# Antibody mutations against a DUF2922 protein

The target is a DUF2922 domain-containing protein from Bacillales.

Target sequence: MAKTLELIFTTTAGKDVTLSVDEPRADVTDAELIAGMQAIITHNVFEVEGSPLGTVKGARVVERNIVEYQV

Starting antibody Fv, numbered sequentially along each chain: VH: QVQLVQSGGEVKKPGASVKVSCKASGYTFNILPVSWVRQAPGQGLEWMGWIFLFPGKTNYEQKFQGRVTMTTDTSTGTAYMELRSLTSDDTAVYYCARPKVTEDPKYLGPELGVWGQGTTVTVSS VL: DIQLTQSPDSLAVSLGERATINCKSSQSLYDSVLGVNRLAWYQQKPGQPPKLLIYWASNRASGVPDRFSGSGSGTDFTLTISSLQAEDVAVYYCQQDRSRTYTFGGGTKVDIK

Computed backbone of the complex, before any changes:
């Protein structure tokens, strides 16, 4: 089963941006997740169209399950 | 109290390389940056650089550019620091450190809030 | 790079007396996004890793005795030990994480007079 952790930010220009982490490790706490997203902002290592990330908007885990049928 | 656990001390000859590991005990997700700091005998603390797992960025102190490589293994949550072309001036204790996670999600704690026990690297001819 | 200059290099203080350590930064350490000055103080005893005492100029880390306090803003910062104890004999470092290139002060050795 494939899981993707989606980290959702708003840029300083107000645009929503999603960064994805494939196969996130097991149990991450809310505090660790928020601290990590703040670190991404404060280290200023990512920008979109010249605007750096400004605020945390949210995070979610998306899981895809595939059922294959024999036809 | 649980801390960052580093690999054991090493003795190296000049010109060799060393790779020190740093693992957070009980850590299951590692999106926080890890810094490496060294201290020569009787000297002060010297920041070497940080590695940020996501989006895979490093930032090295100018003095170490070209000689240091910092990496991570995401499956184990382990950070590595490799220093090449060793000289006797590289004899030091090497520490890893990372931010302390606070309960207030709006504040990232101090960047060097949690420290490893240190790894002594001795370079002798 | 932001340079940190500590003074004095060494300090001898009688037990129970006040010790004062200064750290001066070549640039402001104020972070307007977080609303804090990004300066930390560390204590290091022989054979041990540094121990965080103060973060963001004035916040005492968990488990640090009340006799340790930090003050200052912008470029000028002070660590104060209000009543020196025998266990406070150590080297003290200031450190900034305001820029992407972190730096330490040169250290201040505190001894009992």
């Amino acid at each position: 089963m494939a899981k993707t952790l989606e980290l959702i930010f708003t840029t300083t220009a107000g645009k929503d941006v999603t960064l994805s982490v494939d196969e996130p490790r097991a149990d991450v706490t809310d505090a660790e997740l928020i601290a990590g997203m703040q670190a991404i902002i404060t280290h200023n290592v990512f920008e979109v169209e010249g605007s750096p990330l400004g605020t945390v908007k949210g995070a979610r885990v998306v899981e895809r399950n595939i059922v294959e049928y024999q036809v | 109290q649980v801390q960052l656990v580093q690999s054991g001390g090493e003795v190296k000859k000049p010109g060799a390389s060393v790779k020190v590991s740093c693992k957070a005990s009980g850590y299951t997700f590692n999106i926080l940056p890890v810094s490496w700091v060294r201290q020569a005998p009787g000297q002060g603390l010297e920041w070497m650089g940080w590695i940020f797992l996501f989006p895979g960025k490093t930032n090295y102190e100018q003095k170490f550019q070209g000689r240091v490589t910092m990496t991570t293994d995401t499956s184990t949550g382990t950070a590595y620091m490799e220093l090449r072309s060793l000289t006797s001036d590289d004899t030091a204790v090497y520490y890893c450190a990372r931010p302390k996670v606070t309960e207030d999600p709006k504040y990232l704690g101090p960047e060097l809030g949690v420290w490893g026990q240190g790894t002594t690297v001795t370079v002798s001819s | 790079d932001i340079q940190l200059t500590q003074s004095p290099d060494s300090l001898a203080v009688s037990l129970g007396e006040r010790a004062t350590i200064n750290c001066k930064s070549s640039q402001s350490l104020y972070d307007s996004v977080l609303g804090v000055n990004r300066l930390a103080w560390y204590q290091q005893k022989p054979g041990q890793p540094p121990k965080l005492l103060i973060y963001w100029a004035s916040n005492r880390a968990s488990g640090v005795p009340d006799r340790f306090s930090g003050s200052g803003s912008g470029t000028d910062f002070t660590l104060t030990i209000s009543s020196l104890q025998a266990e406070d004999v150590a080297v003290y470092y200031c450190q900034q994480d305001r820029s992407r290139t972190y730096t330490f002060g040169g250290g201040t050795k505190v001894d009992i007079k």

All structures and outcomes here are computed predictions, not laboratory measurements.

## Contacts at target Val21 and His43

Are leucine in place of heavy-chain Phe54 and alanine in place of heavy-chain Pro110 predicted to weaken or strengthen binding?

Prediction: They strengthen it, and this mutant becomes the parent sequence, the baseline for comparison. Leu54 keeps the contact with target Val21 but gives up Leu19, while position 110 has no steady contact either way. Heavy-chain Glu111 gains a hydrogen bond to target His43. Neither mutation can be credited alone.

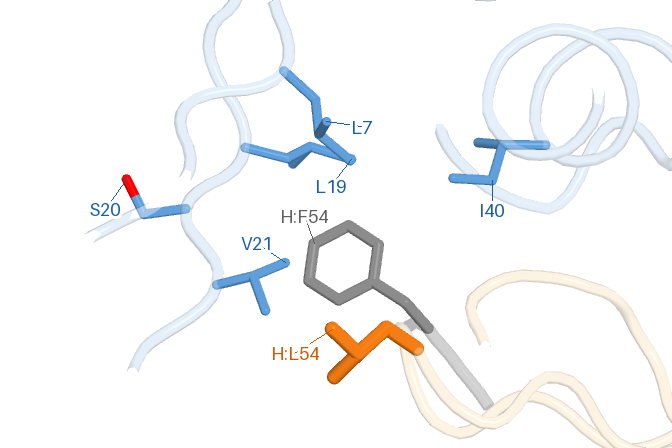
Leucine (orange) in place of heavy-chain Phe54 (gray), with target Leu19, Val21 and Ile40 (blue). In every panel, a dashed line is a polar contact in that particular model; a bond that most other predictions lack is treated as absent in the text.

Is the mutant with phenylalanine in place of light-chain Tyr102 a stronger predicted binder than the parent sequence?

Prediction: Yes, stronger, and the mutation is kept. Tyrosine hydrogen-bonds to target His43, whereas phenylalanine, lacking the hydroxyl, packs against it. Other hydrogen bonds to His43 disappear, but the heavy chain gains contacts with target Ala39, Ile40 and Phe46, suggesting that better packing outweighs them.

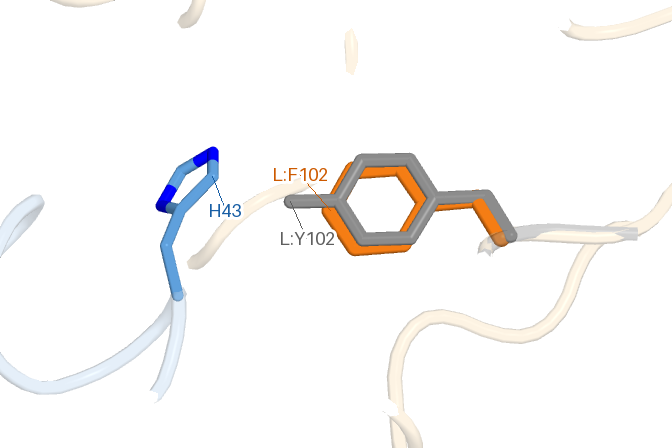
Phenylalanine in place of light-chain Tyr102 beside target His43, with the old binder overlaid on the new pose.

## The helical face and its edges

Can the mutant with phenylalanine in place of heavy-chain Leu32 and threonine in place of heavy-chain Pro33 be expected to out-bind the parent sequence?

Prediction: No, it falls far short. In the parent sequence, Leu32 rests on target Ala35, and Pro33 on target Ala39 and His43. The mutant cannot be placed reliably, so crowding or a reshaped loop is only a guess.

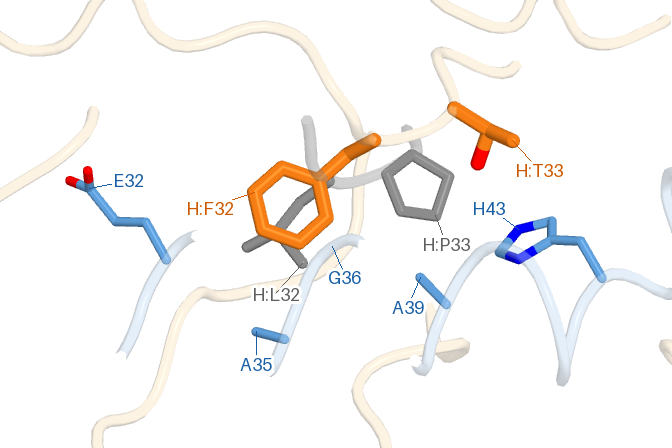
Phenylalanine and threonine in place of heavy-chain Leu32 and Pro33, with target Ala35, Ala39 and His43.

Do glutamine in place of heavy-chain Thr28 and isoleucine in place of heavy-chain Phe52 improve predicted affinity?

Prediction: No, affinity drops. Position 28 trades a hydrogen bond to target Arg25 for packing on Arg25 and Val28. Ile52 keeps target Ile40 and Val45 but loses Ala39 and His43, perhaps because it lacks the ring's reach.

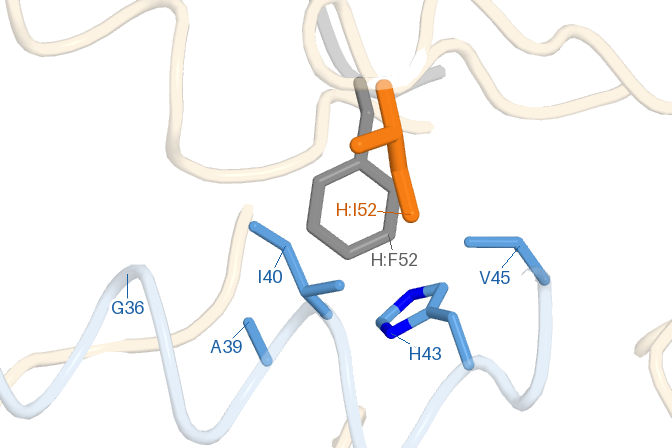
Isoleucine in place of heavy-chain Phe52, with target Ala39, Ile40, His43 and Val45.

Do phenylalanine in place of heavy-chain Val101 and arginine in place of heavy-chain Tyr107 weaken or strengthen modelled binding?

Prediction: They strengthen it, and both join the parent sequence. Val101 touches only target Ala35, while the larger ring also covers Ala31 and Glu32. Tyr107 grazes target Gln38, and arginine makes no steady contact. The ring is the likelier contributor, though it is not tested alone.

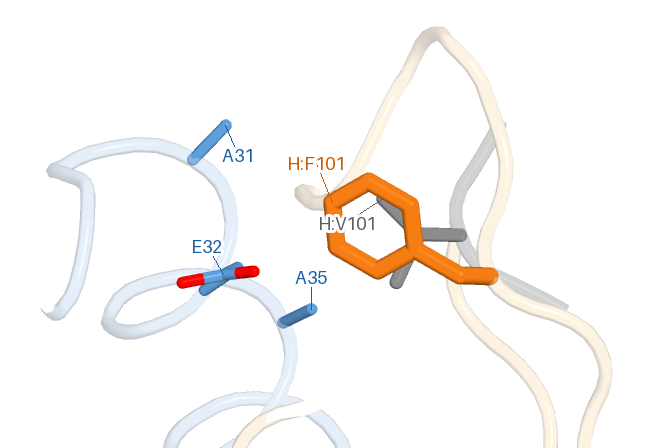
Phenylalanine in place of heavy-chain Val101, with target Ala31, Glu32 and Ala35.

Is the mutant with leucine in place of light-chain Val33 and valine in place of light-chain Phe102 a stronger predicted binder than the parent sequence?

Prediction: No, much weaker. Val33 lies against target Gly54, and Phe102 against target His43. Losing the ring may matter, but no dependable structure emerges to show it.

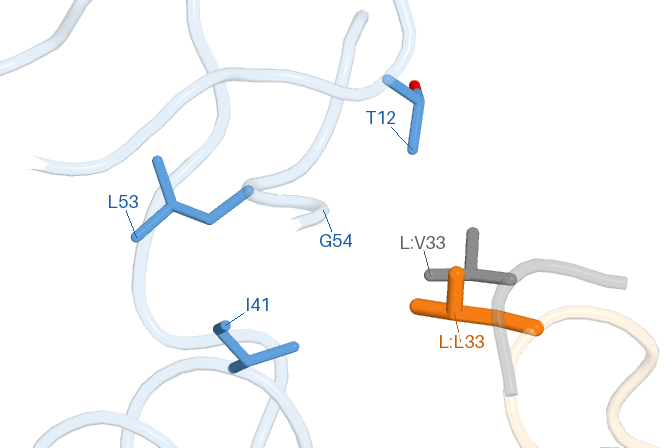
Leucine in place of light-chain Val33, with target Thr12 and Gly54.

Can asparagine in place of heavy-chain Ile31, with glycine in place of light-chain Arg38, beat the parent sequence in predicted binding?

Prediction: No, the mutant falls well short. Ile31 packs against target Gly36, while Arg38 contacts target Thr42 and hydrogen-bonds to its backbone. Asparagine is polar and glycine has no side chain, so either could hurt. The mutant's placement is too uncertain to say which.

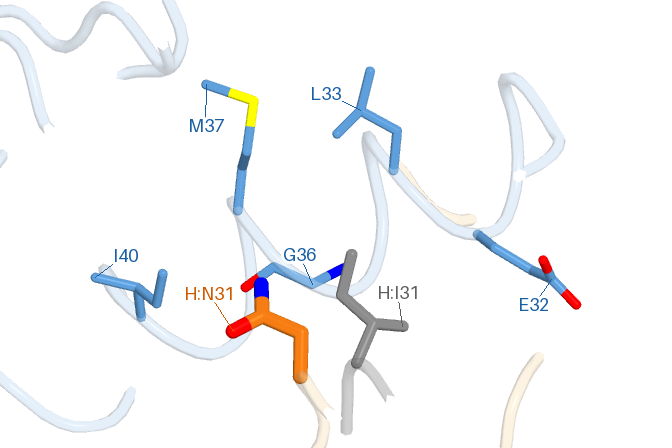
Asparagine in place of heavy-chain Ile31, with target Glu32, Leu33 and Gly36.

Would tryptophan in place of heavy-chain Phe29 and tyrosine in place of heavy-chain Pro33 improve computed affinity?

Prediction: No, affinity drops sharply. Phe29 sits on target Arg25 and Val28, and Pro33 on target Ala39 and His43. Both replacements are bulkier and may not fit, although the modelled complex is too unreliable to confirm this.

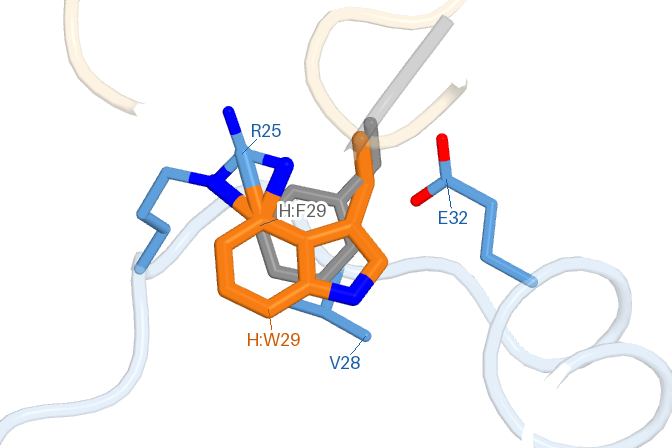
Tryptophan in place of heavy-chain Phe29, with target Arg25 and Val28.

## Around target Ile40 and Val45

Do aspartate in place of heavy-chain Asn30 and valine in place of heavy-chain Pro55 weaken or strengthen predicted binding?

Prediction: They strengthen it, and both are carried forward. Asn30 has no steady partner, whereas negatively charged aspartate forms a salt bridge with target Arg25. Val55 keeps proline's contacts with target Ile40 and Phe46 and adds Val45. Charge pairing and hydrophobic packing may both contribute.

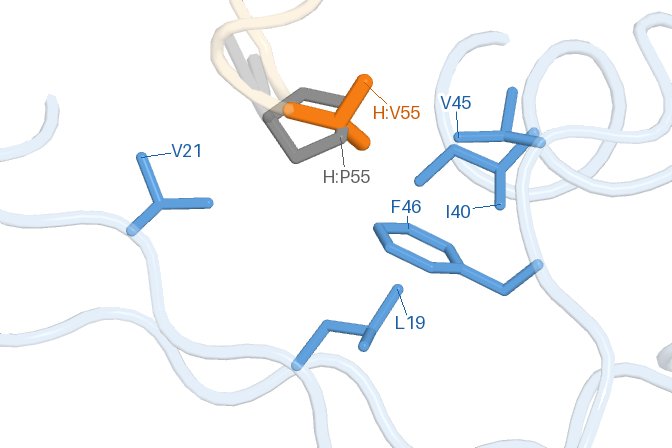
Valine in place of heavy-chain Pro55, with target Ile40, Val45 and Phe46.

Is the mutant with leucine in place of heavy-chain Phe52 and tryptophan in place of heavy-chain Pro105 a stronger predicted binder than the parent sequence?

Prediction: No, weaker. Phe52 spans target Ala39, Ile40, His43 and Val45, but leucine reaches only Ile40. Trp105 keeps target Ile34 and loses Ala31 and Ala35. Hydrophobic character alone seems insufficient without the matching shape.

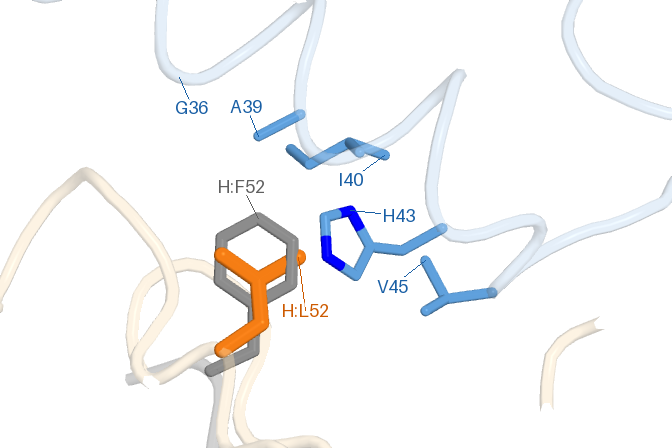
Leucine in place of heavy-chain Phe52, with target Ala39, Ile40, His43 and Val45.

Can the mutant with tyrosine in place of heavy-chain Leu32 and isoleucine in place of light-chain Phe102 be expected to out-bind the parent sequence?

Prediction: No, it falls far short. Tyr32 still touches target Ala35, but Ile102 loses target His43. As with valine there, the missing ring is a plausible cause, though the accompanying mutation may share the blame.

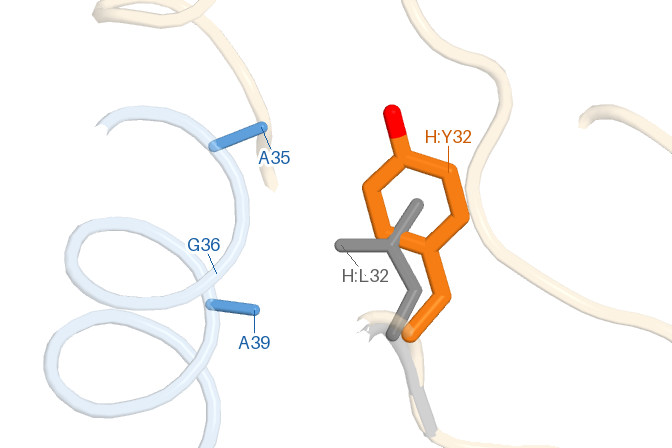
Tyrosine in place of heavy-chain Leu32, with target Ala35, Gly36 and Ala39.

## The heavy-chain loops and the light-chain rim

Do tyrosine in place of heavy-chain Leu108 and asparagine in place of light-chain Ser99 improve predicted affinity?

Prediction: No, affinity is about steady, and the parent sequence stays. Tyr108 still packs against target Gln38 but loses the backbone hydrogen bond to it and the contact with target Ala39. Position 99 only brushes target Asn44 either way. New contacts elsewhere may compensate.

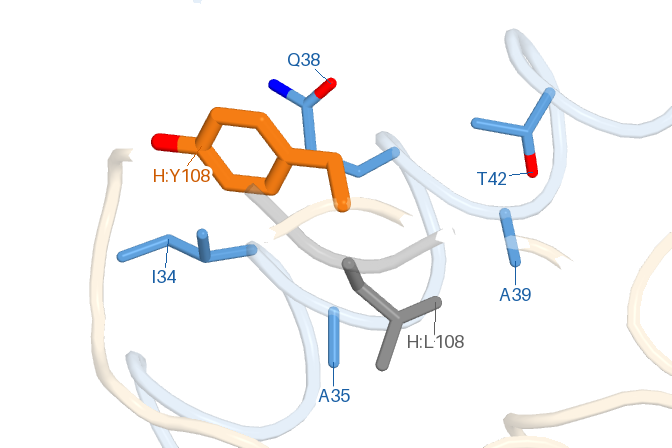
Tyrosine in place of heavy-chain Leu108, with target Gln38 and Ala39.

Do serine in place of heavy-chain Phe52 and isoleucine in place of light-chain Val33 weaken or strengthen modelled binding?

Prediction: They weaken it. Small, polar serine holds none of the ring's contacts. Ile33 keeps target Gly54 and adds Thr12, apparently too little to make up the loss.

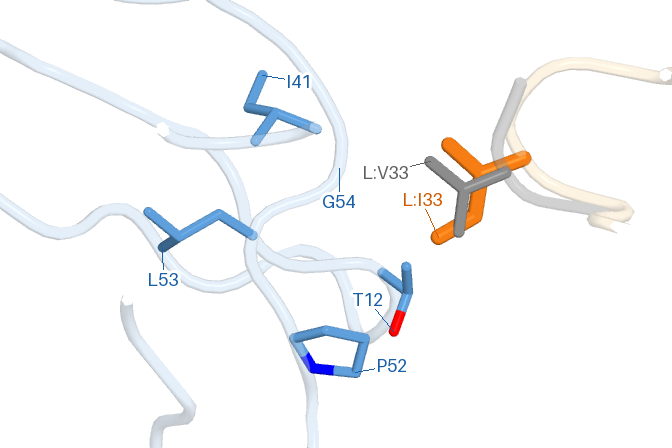
Isoleucine in place of light-chain Val33, with target Thr12 and Gly54.

Is the mutant with serine in place of heavy-chain Phe52 and glutamine in place of light-chain Leu34 a stronger predicted binder than the parent sequence?

Prediction: No, weaker. Gln34 hydrogen-bonds to target Gln38, which leucine only skims, but Ser52 again loses the ring's packing. A repeated decline with different companion mutations points toward the serine.

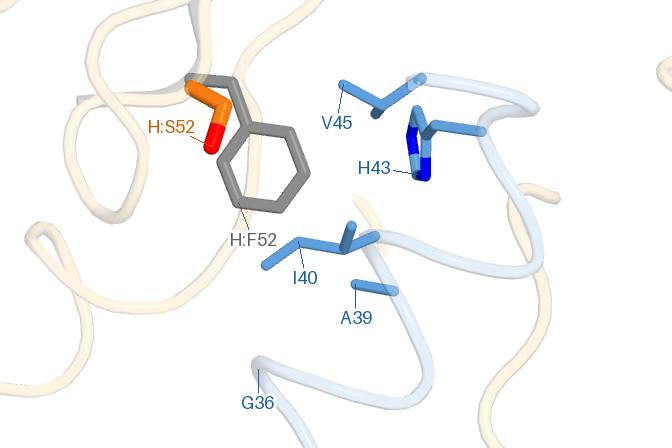
Serine in place of heavy-chain Phe52, with target Ala39, Ile40, His43 and Val45.

Can methionine in place of heavy-chain Phe52, with serine in place of light-chain Val33, beat the parent sequence in predicted binding?

Prediction: No, the mutant roughly ties and is not kept. Long, flexible methionine reaches the same target residues as phenylalanine, suggesting that nonpolar reach matters more here than aromaticity. Ser33 leaves target Gly54 and just grazes Thr12.

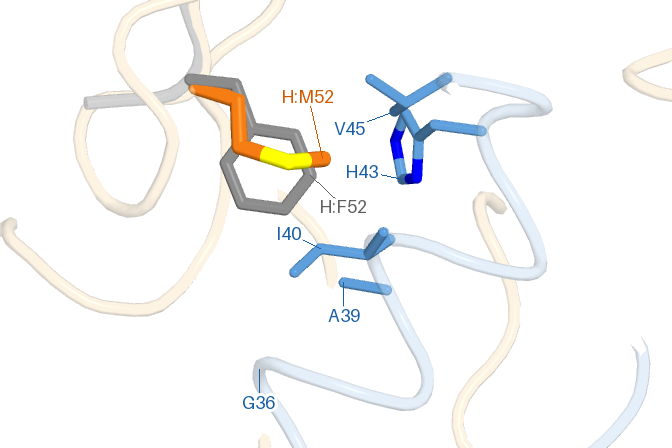
Methionine in place of heavy-chain Phe52, with target Ala39, Ile40, His43 and Val45.

Would glutamine in place of heavy-chain Pro105 and histidine in place of light-chain Ser99 improve computed affinity?

Prediction: No, affinity is essentially steady, and neither is adopted. Gln105 gives up proline's packing on target Ala31, Ile34 and Ala35, and His99 loses a faint contact with target Asn44. The contacts do not readily explain why this costs so little.

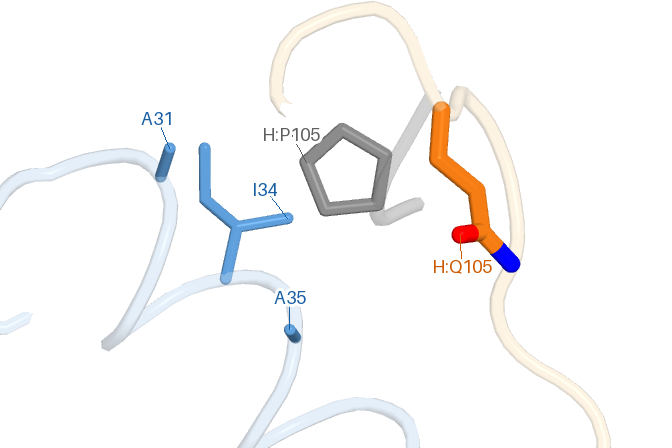
Glutamine in place of heavy-chain Pro105, with target Ala31, Ile34 and Ala35.

## Around target Gly36

Do lysine in place of heavy-chain Leu54 and asparagine in place of heavy-chain Gly109 weaken or strengthen predicted binding?

Prediction: They weaken it greatly. Leu54 nestles among target Leu7, Val21, Gly36 and Ile40. Lysine keeps only Val21 and hydrogen-bonds to the backbone of target Asp22, so its charge probably suits this nonpolar patch poorly. Asn109 loses glycine's slight contact with target Thr42 and may also strain the loop.

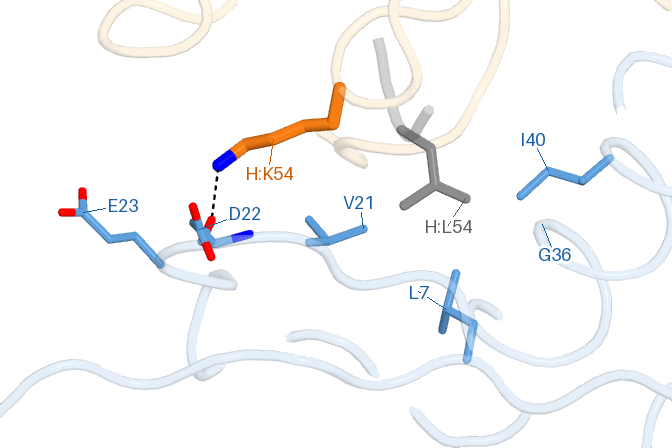
Lysine in place of heavy-chain Leu54, with target Leu7, Val21, Asp22 and Ile40.

Is the mutant with glycine in place of heavy-chain Leu32 a stronger predicted binder than the parent sequence?

Prediction: No, weaker. Glycine loses leucine's packing on target Ala35 and scarcely reaches Ala39. Heavy-chain Phe52 and light-chain Phe102 also lose target His43, suggesting that leucine helps seat the wider interface.

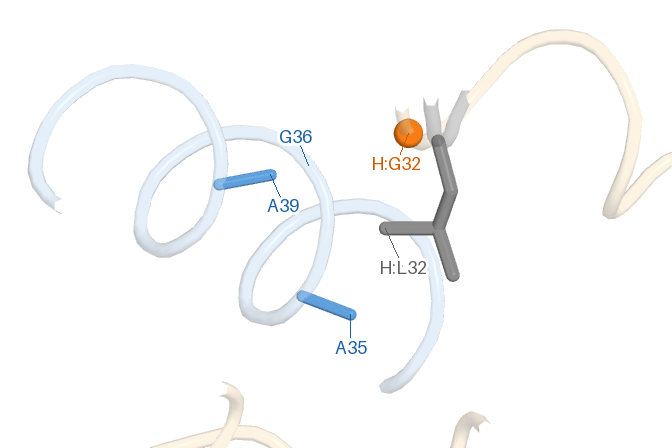
Glycine in place of heavy-chain Leu32, with target Ala35, Gly36 and Ala39.

## The whole interface

The best design carries heavy-chain Asp30, Leu54, Val55, Phe101, Arg107 and Ala110, plus light-chain Phe102. It is predicted to bind far better than the starting antibody, with moderate confidence in the modelled interface.

Final sequence: VH: QVQLVQSGGEVKKPGASVKVSCKASGYTFDILPVSWVRQAPGQGLEWMGWIFLLVGKTNYEQKFQGRVTMTTDTSTGTAYMELRSLTSDDTAVYYCARPKFTEDPKRLGAELGVWGQGTTVTVSS VL: DIQLTQSPDSLAVSLGERATINCKSSQSLYDSVLGVNRLAWYQQKPGQPPKLLIYWASNRASGVPDRFSGSGSGTDFTLTISSLQAEDVAVYYCQQDRSRTFTFGGGTKVDIK

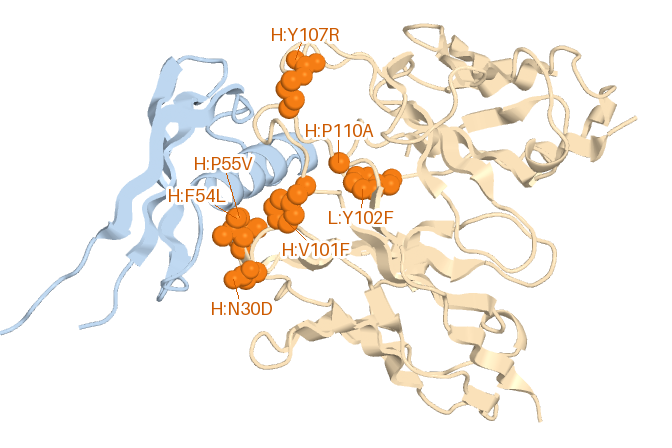
The final complex, with the target pale blue, the binder pale orange and the mutated side chains as orange spheres.

The predictions favor a well-fitted nonpolar surface over the target's helix and the patch beside it. On the heavy chain, that means leucine at 32 against target Ala35, phenylalanine or methionine at 52 across target Ala39, Ile40, His43 and Val45, and leucine at 54 and valine at 55 around target Ile40. On the light chain, phenylalanine at 102 is favored against target His43. Heavy-chain Phe101 over target Ala35 and heavy-chain Asp30 opposite target Arg25 also look useful, though each is tested only alongside another mutation. Heavy-chain positions 105 and 108 and light-chain position 99 appear more tolerant.

The predictions disfavor glycine at heavy-chain 32. Less certainly, because the mutations come in pairs, they also argue against aromatic bulk at heavy-chain 32 and 33, shorter side chains at heavy-chain 52, lysine at heavy-chain 54, valine or isoleucine at light-chain 102, and giving up heavy-chain Ile31 together with light-chain Arg38.